Mutations in a minibinder against the Myroides phage gp6-like head-tail connector protein

Target sequence: MVKAEVKEEEGVMLLDLKLAKKHLRVEEDYVEDDELIELQIASALAVAENYTGRKFAKGQIEIVTDSASDVTIEKKSMNDVVQGVEVIEEGVDSIPLPASAYYVNVGNAELYTVKFRDVVLTEGQQLKIVIDYGYTSKTLPKPIKQAMLLSVGEAFEKREDRAQGNNSAVNNLLRPYKKWA

Starting binder sequence: HTPEERKQRILRELAEPIALYERKLAEAEEEARRLGGGPPARANADYREYKRLMIQALRNKRRVWEAKQ

Here is the predicted structure of the unmutated complex.
Amino acid sequence: MVKAEVKEEEGVMLLDLKLAKKHLRVEEDYVEDDELIELQIASALAVAENYTGRKFAKGQIEIVTDSASDVTIEKKSMNDVVQGVEVIEEGVDSIPLPASAYYVNVGNAELYTVKFRDVVLTEGQQLKIVIDYGYTSKTLPKPIKQAMLLSVGEAFEKREDRAQGNNSAVNNLLRPYKKWA
Amino acid sequence: HTPEERKQRILRELAEPIALYERKLAEAEEEARRLGGGPPARANADYREYKRLMIQALRNKRRVWEAKQ
């Protein structure tokens, strides 16, 4: 049996407020628009994630399996990384697998497989696979950051709620990150 | 299905993994004598520690089940 649980990091700002204010030409010490700009940053992220079908916000997947069989995983982002694997059992301290006990086989743009070497489980033991995905503000690819800045700029200039939604410059920057359908 | 039948099944299922890990640990210990320092020696040490922890966990599990009625 394979179970997955997703945990997203709370409060992470992929686009730094200071950078966004500089882009908008808002003085750093003028804080009256900070809450609005933060909302616009969150909205720009949501739109980009929806358009691409990928997660950019940093998060973690925990996958628990009853066997050392191959585990095929759908990519959440372009940079999913297996952080580690542990043997777990109720009432027993977890046992981390060494890096030599597993490897990741990248099958295609949408899937990857975790494979195991010399791992044998007994009844009651499970493997917990921890996968990090998404970006920090430092690791966010520049085209995505630029797309978000353009989206924030448009929203800030059009503080009215009647903005027309199609922005080809934003979409062109995001298109390379879009999942194959 | 009975408690005794479950106990004997679990004890049988523990024997092969314990023996396998013991053999793999012994092989890694022998290889360790040929290795110098650096990345290969560190990888071997990590592997041996992992096998020791697994053997300890499985032996403890066997001991607990051997003591059950």

All structures and effects described here come from computational prediction rather than measurement.

1. A57E replaces an alanine in binder helix 2 that only grazes target I95. Predicted binding is reduced, and the starting design remains the incumbent. The variant cannot be placed reliably on the target, but a larger, charged side chain may fit poorly beside the hydrophobic I95.

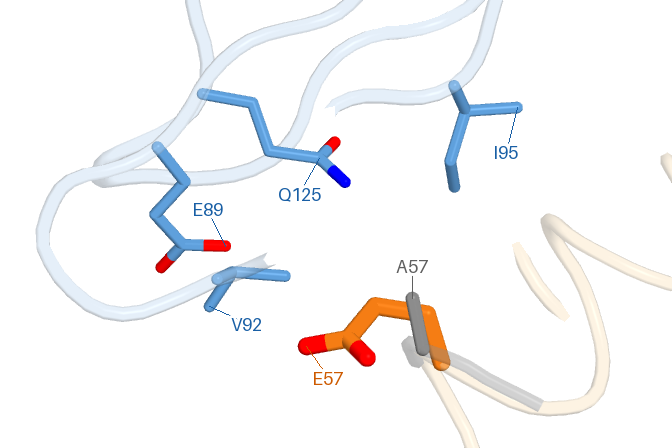
A57E near target E89, V92, I95 and Q125, with the old side chain in gray, the new one in orange and target residues in blue. Here and below, any dashes link polar atoms that lie close in one sampled model; the text goes by what most predictions agree on, which may be fewer bonds.

2. I10R, Y50L and M54N come together. In helix 1, I10 brushes target E123; in helix 2, Y50 lies against target I95, L97 and P98, and M54 against V87 and I95. The combination is predicted to be damaging and is dropped. No dependable binding geometry emerges. Removing an aromatic ring and a methionine from a hydrophobic patch is a plausible cause, though no single mutation can be blamed.

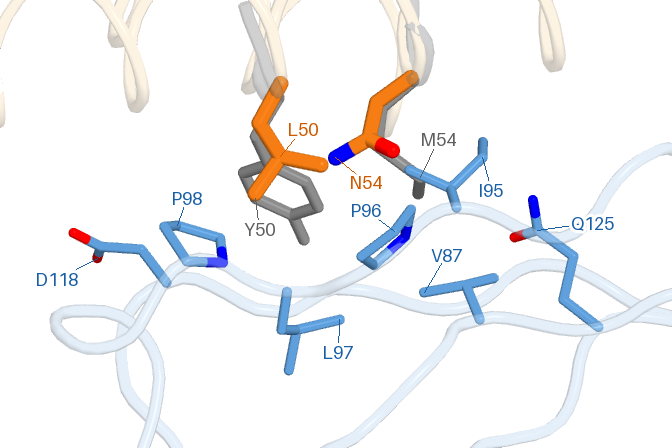
Y50L and M54N laid onto the earlier design's pose, near target V87, I95, L97 and P98.

3. L20F changes a helix 1 leucine that hardly reaches target V120. Predicted binding is greatly improved, and this variant becomes the incumbent. F20 rests against target D118 and V120, while binder K24 gains packing and a salt bridge with D118. The broader ring probably fills space that leucine leaves open.

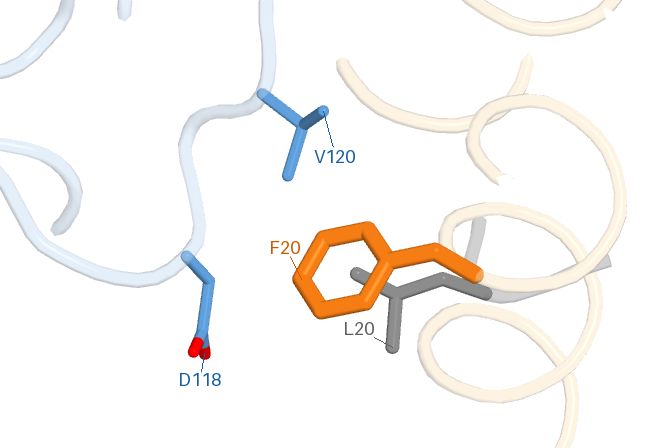
L20F beside target D118 and V120.

4. P17N replaces a helix 1 proline that sits against target V120 and T122. Computed binding goes up, and the mutation is kept. N17 still touches V120 and hydrogen bonds to target T122 and the L121 backbone. Binder I10 now meets target E123, and binder E13 touches T122 and bonds to the E123 backbone, although binder L58 and K61 lose their contacts with T122. The amide likely satisfies polar groups in this target loop that proline cannot.

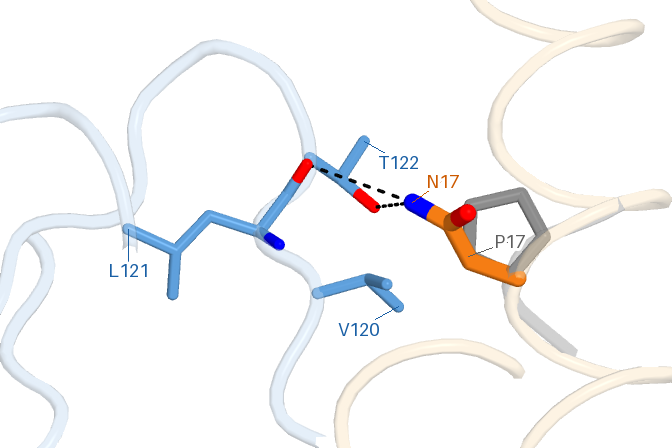
P17N beside target V120, L121 and T122.

5. E16R reverses the charge of a helix 1 residue with no lasting target contact. Predicted binding is unchanged, so the incumbent stays. Arginine finds no partner either, and the contact between binder I10 and target E123 lapses at no evident cost.

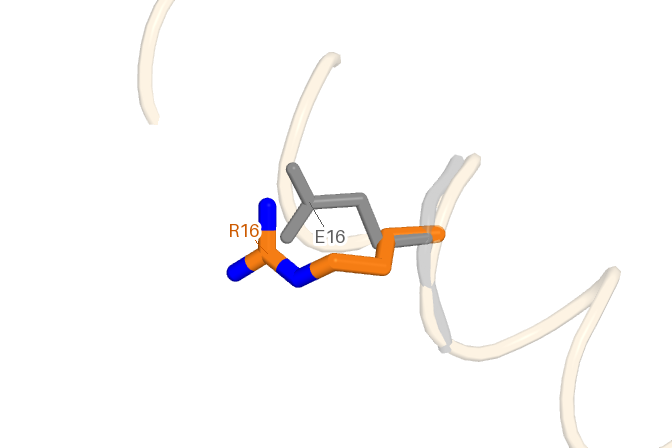
E16R, with no target residue close enough to show.

6. R42Q alters a helix 2 arginine that does not engage the target. The mutation is predicted to be tolerated but is not adopted. Glutamine also stays clear, suggesting that this position lies outside the interface.

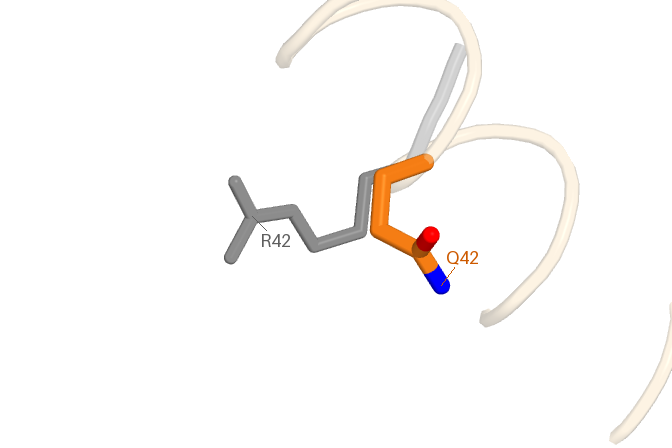
R42Q, with no target residue nearby.

7. R6Y, N17L and A43R are combined. In helix 1, R6 forms a salt bridge with target E123, and N17 touches target V120 and bonds to L121 and T122; in helix 2, A43 skims target S100. Computed binding goes down sharply, and the variant is discarded. Y6 hydrogen bonds to E123, R43 has no stable partner, and L17 touches V120 and T122 without hydrogen bonding. Binder E13 loses its T122 contact and E123 backbone bond, and binder Y21 its packing with V120, while binder K61 gains contact with T122. Losing the N17 amide is a likely cause, although the three mutations are not separated.

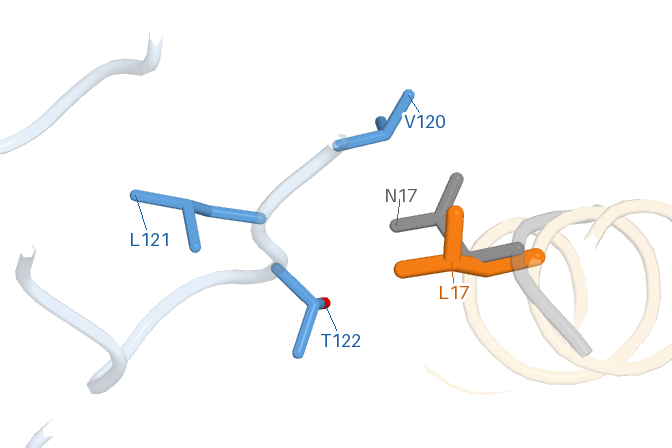
N17L beside target V120, L121 and T122.

8. Y21F removes the hydroxyl from a helix 1 tyrosine that leans on target V120 and hydrogen bonds to its backbone. This is predicted to destabilize the complex, so tyrosine stays. F21 preserves the packing, which points to the missing hydrogen bond as the reason.

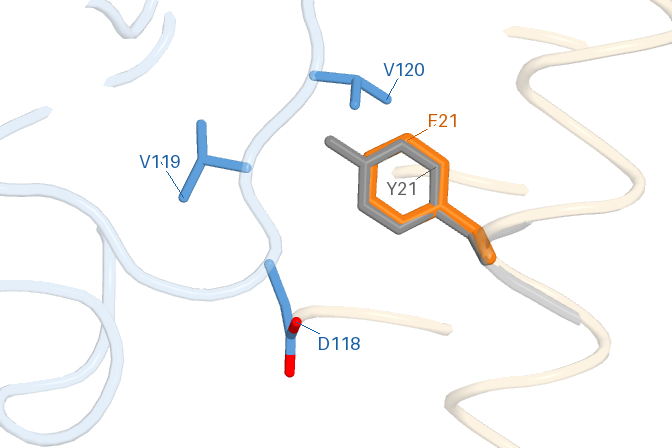
Y21F beside target D118, V119 and V120.

9. A19G, Y50F and L53R arrive together. A19 in helix 1 has no regular partner; in helix 2, Y50 covers target I95, L97 and P98, and L53 touches I95. The predicted effect is positive, and all three enter the incumbent. F50 keeps the tyrosine's contacts and adds target V87, P96 and V119. R53 still lies along I95 and hydrogen bonds to the target S94 backbone, while G19 remains uninvolved. The less polar ring may settle better into the hydrophobic patch, and arginine may secure its edge, but their separate contributions are unknown.

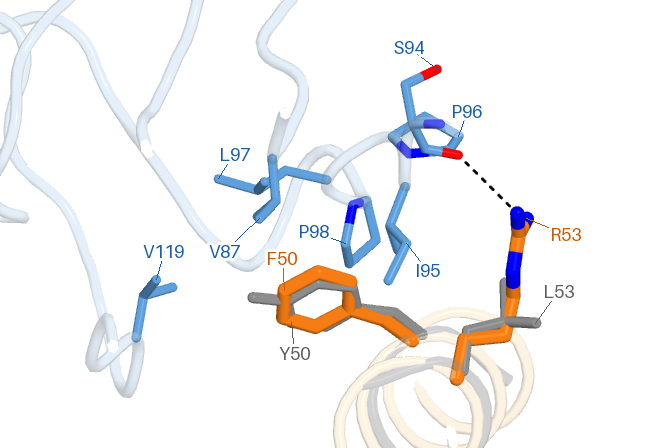
Y50F and L53R with target V87, S94 through P98, and V119.

10. P40A replaces a helix 2 proline that lacks a consistent target contact. Computed binding holds level, and the incumbent is retained. Alanine makes no contact either, so any local backbone change seems irrelevant to the interface.

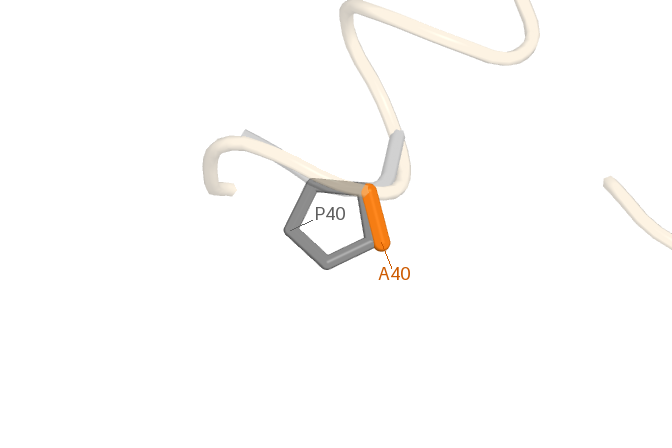
P40A, with no target residue in range.

11. V64I enlarges a helix 2 side chain that stands apart from the target. The predicted effect is neutral, and valine stays. Isoleucine is apparently still too distant to add packing.

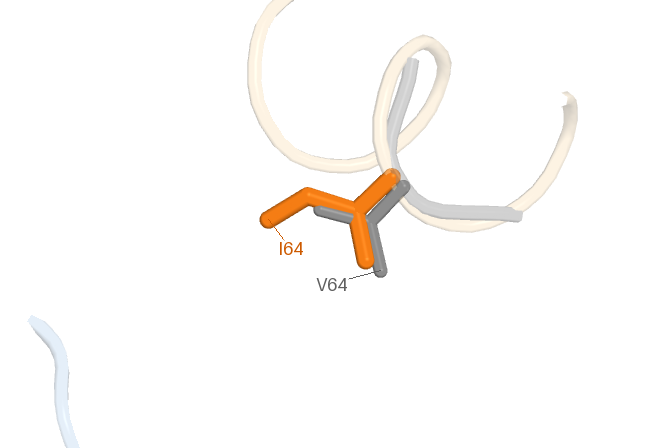
V64I, with no neighbouring target residue.

12. I10L reshapes a helix 1 side chain that rests on target E123. Predicted binding is essentially unchanged, and the mutation is left behind. L10 only brushes target T122 and E123, and binder R9 loses its salt bridge with E123. These contacts appear to contribute little.

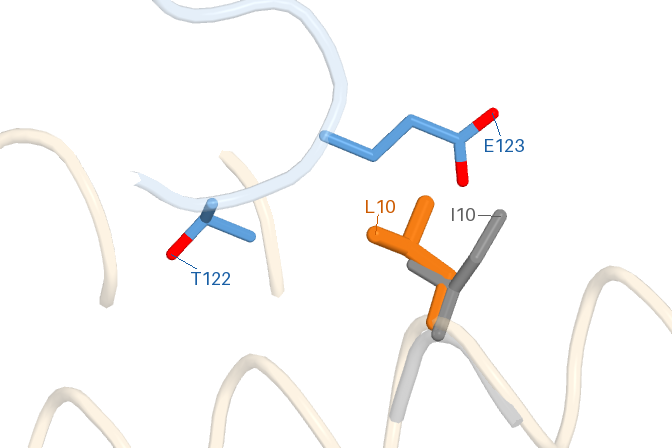
I10L beside target T122 and E123.

13. L14T puts a smaller, polar residue where a helix 1 leucine meets target T122. The swap is predicted to be tolerated, without displacing the incumbent. T14 scarcely reaches T122, while binder K61 shifts its packing from target E89 to T122, perhaps compensating.

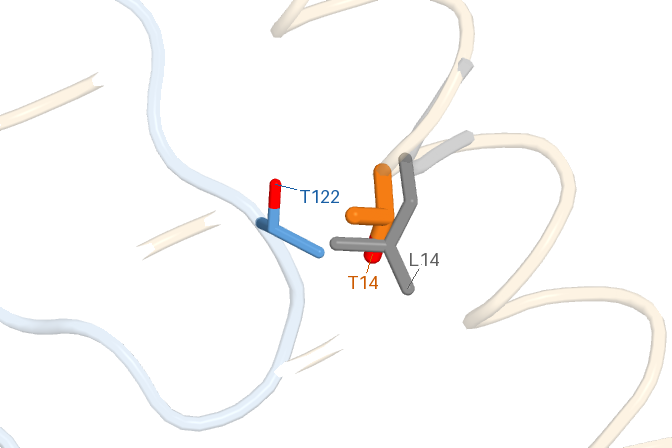
L14T beside target T122.

14. K51Q changes a helix 2 lysine that hydrogen bonds to the target D118 backbone. Computed binding stays about the same, and lysine is retained. Q51 has no persistent contact, and binder F50 slips off target P96, so neither interaction looks essential.

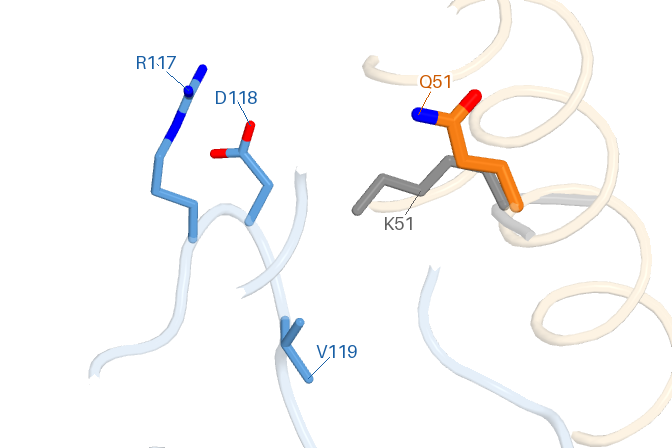
K51Q near target R117, D118 and V119.

15. R6V replaces the helix 1 arginine that pairs with target E123. Predicted binding is unchanged, as is the incumbent. Valine does not engage the target, but binder R9 also pairs with E123 and may suffice. This strengthens the suspicion that N17L, rather than the loss of R6, drives the result in variant 7.

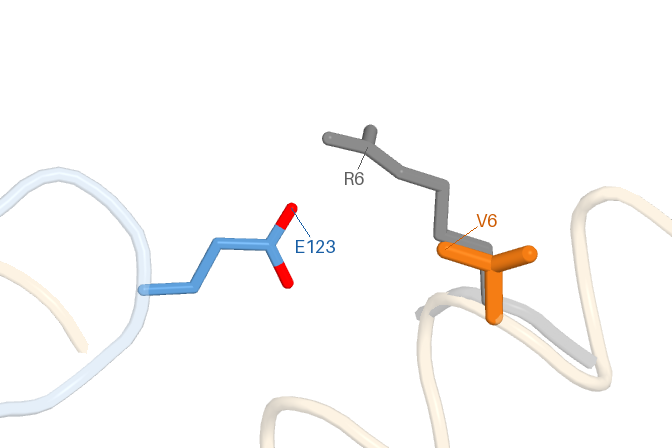
R6V near target E123.

16. H1Q, E16R and R42Q alter the binder's N-terminus, helix 1 and helix 2, at sites without sustained target contacts. Together they are predicted to be tolerated, and none is carried forward. The new residues also stay out of the interface, consistent with variants 5 and 6.

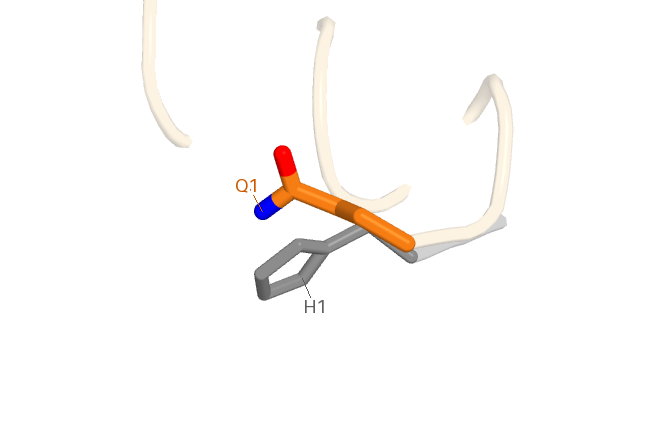
H1Q, with no target residue close by.

17. K24G removes a helix 1 side chain that lies against target D118 and forms a salt bridge with it. The predicted effect is neutral, so the incumbent stands. Glycine makes no contact, binder F50 loses target P96, and binder K51 loses its bond to the D118 backbone. The contacts do not explain why these losses cost so little.

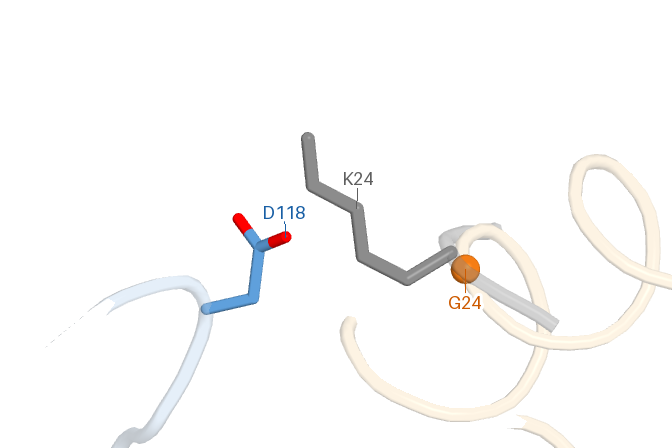
K24G near target D118.

The best design overall is variant 9, which carries P17N, A19G, L20F, Y50F and L53R. Its predicted binding is greatly improved over the start, and its interface is modelled with confidence.

Final binder sequence: HTPEERKQRILRELAENIGFYERKLAEAEEEARRLGGGPPARANADYREFKRRMIQALRNKRRVWEAKQ

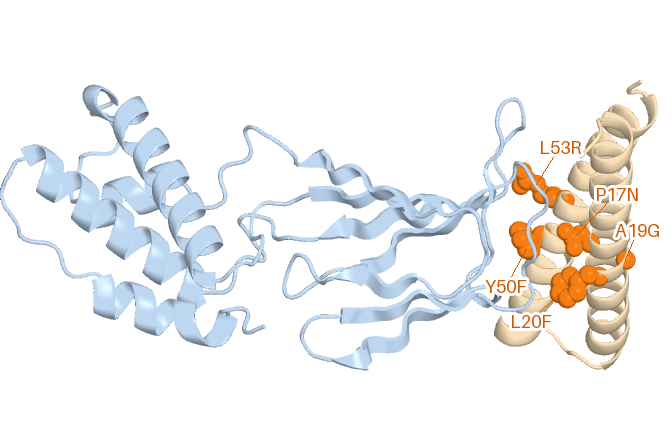
The whole final complex, with the target in pale blue, the binder in pale orange and side chains that differ from the start as orange spheres.

The predictions favor a binder that engages two neighbouring target surfaces. Along the target loop from D118 to E123, helix 1 does best with phenylalanine at 20 for packing, and with asparagine at 17 and tyrosine at 21 for hydrogen bonds to the loop backbone. Over the hydrophobic patch around target V87, I95, L97 and P98, the favored helix 2 has phenylalanine at 50, methionine at 54 and arginine at 53, though this evidence comes only from combined mutations.

The predictions argue against removing the hydroxyl at binder position 21 or placing glutamate at 57. Less directly, they disfavor leucine at 17 and the pairing of leucine at 50 with asparagine at 54. Contacts from binder R6, I10, L14, K24 and K51 appear individually dispensable, and the mutations tried at 1, 16, 40, 42 and 64, away from the interface, offer no predicted gain.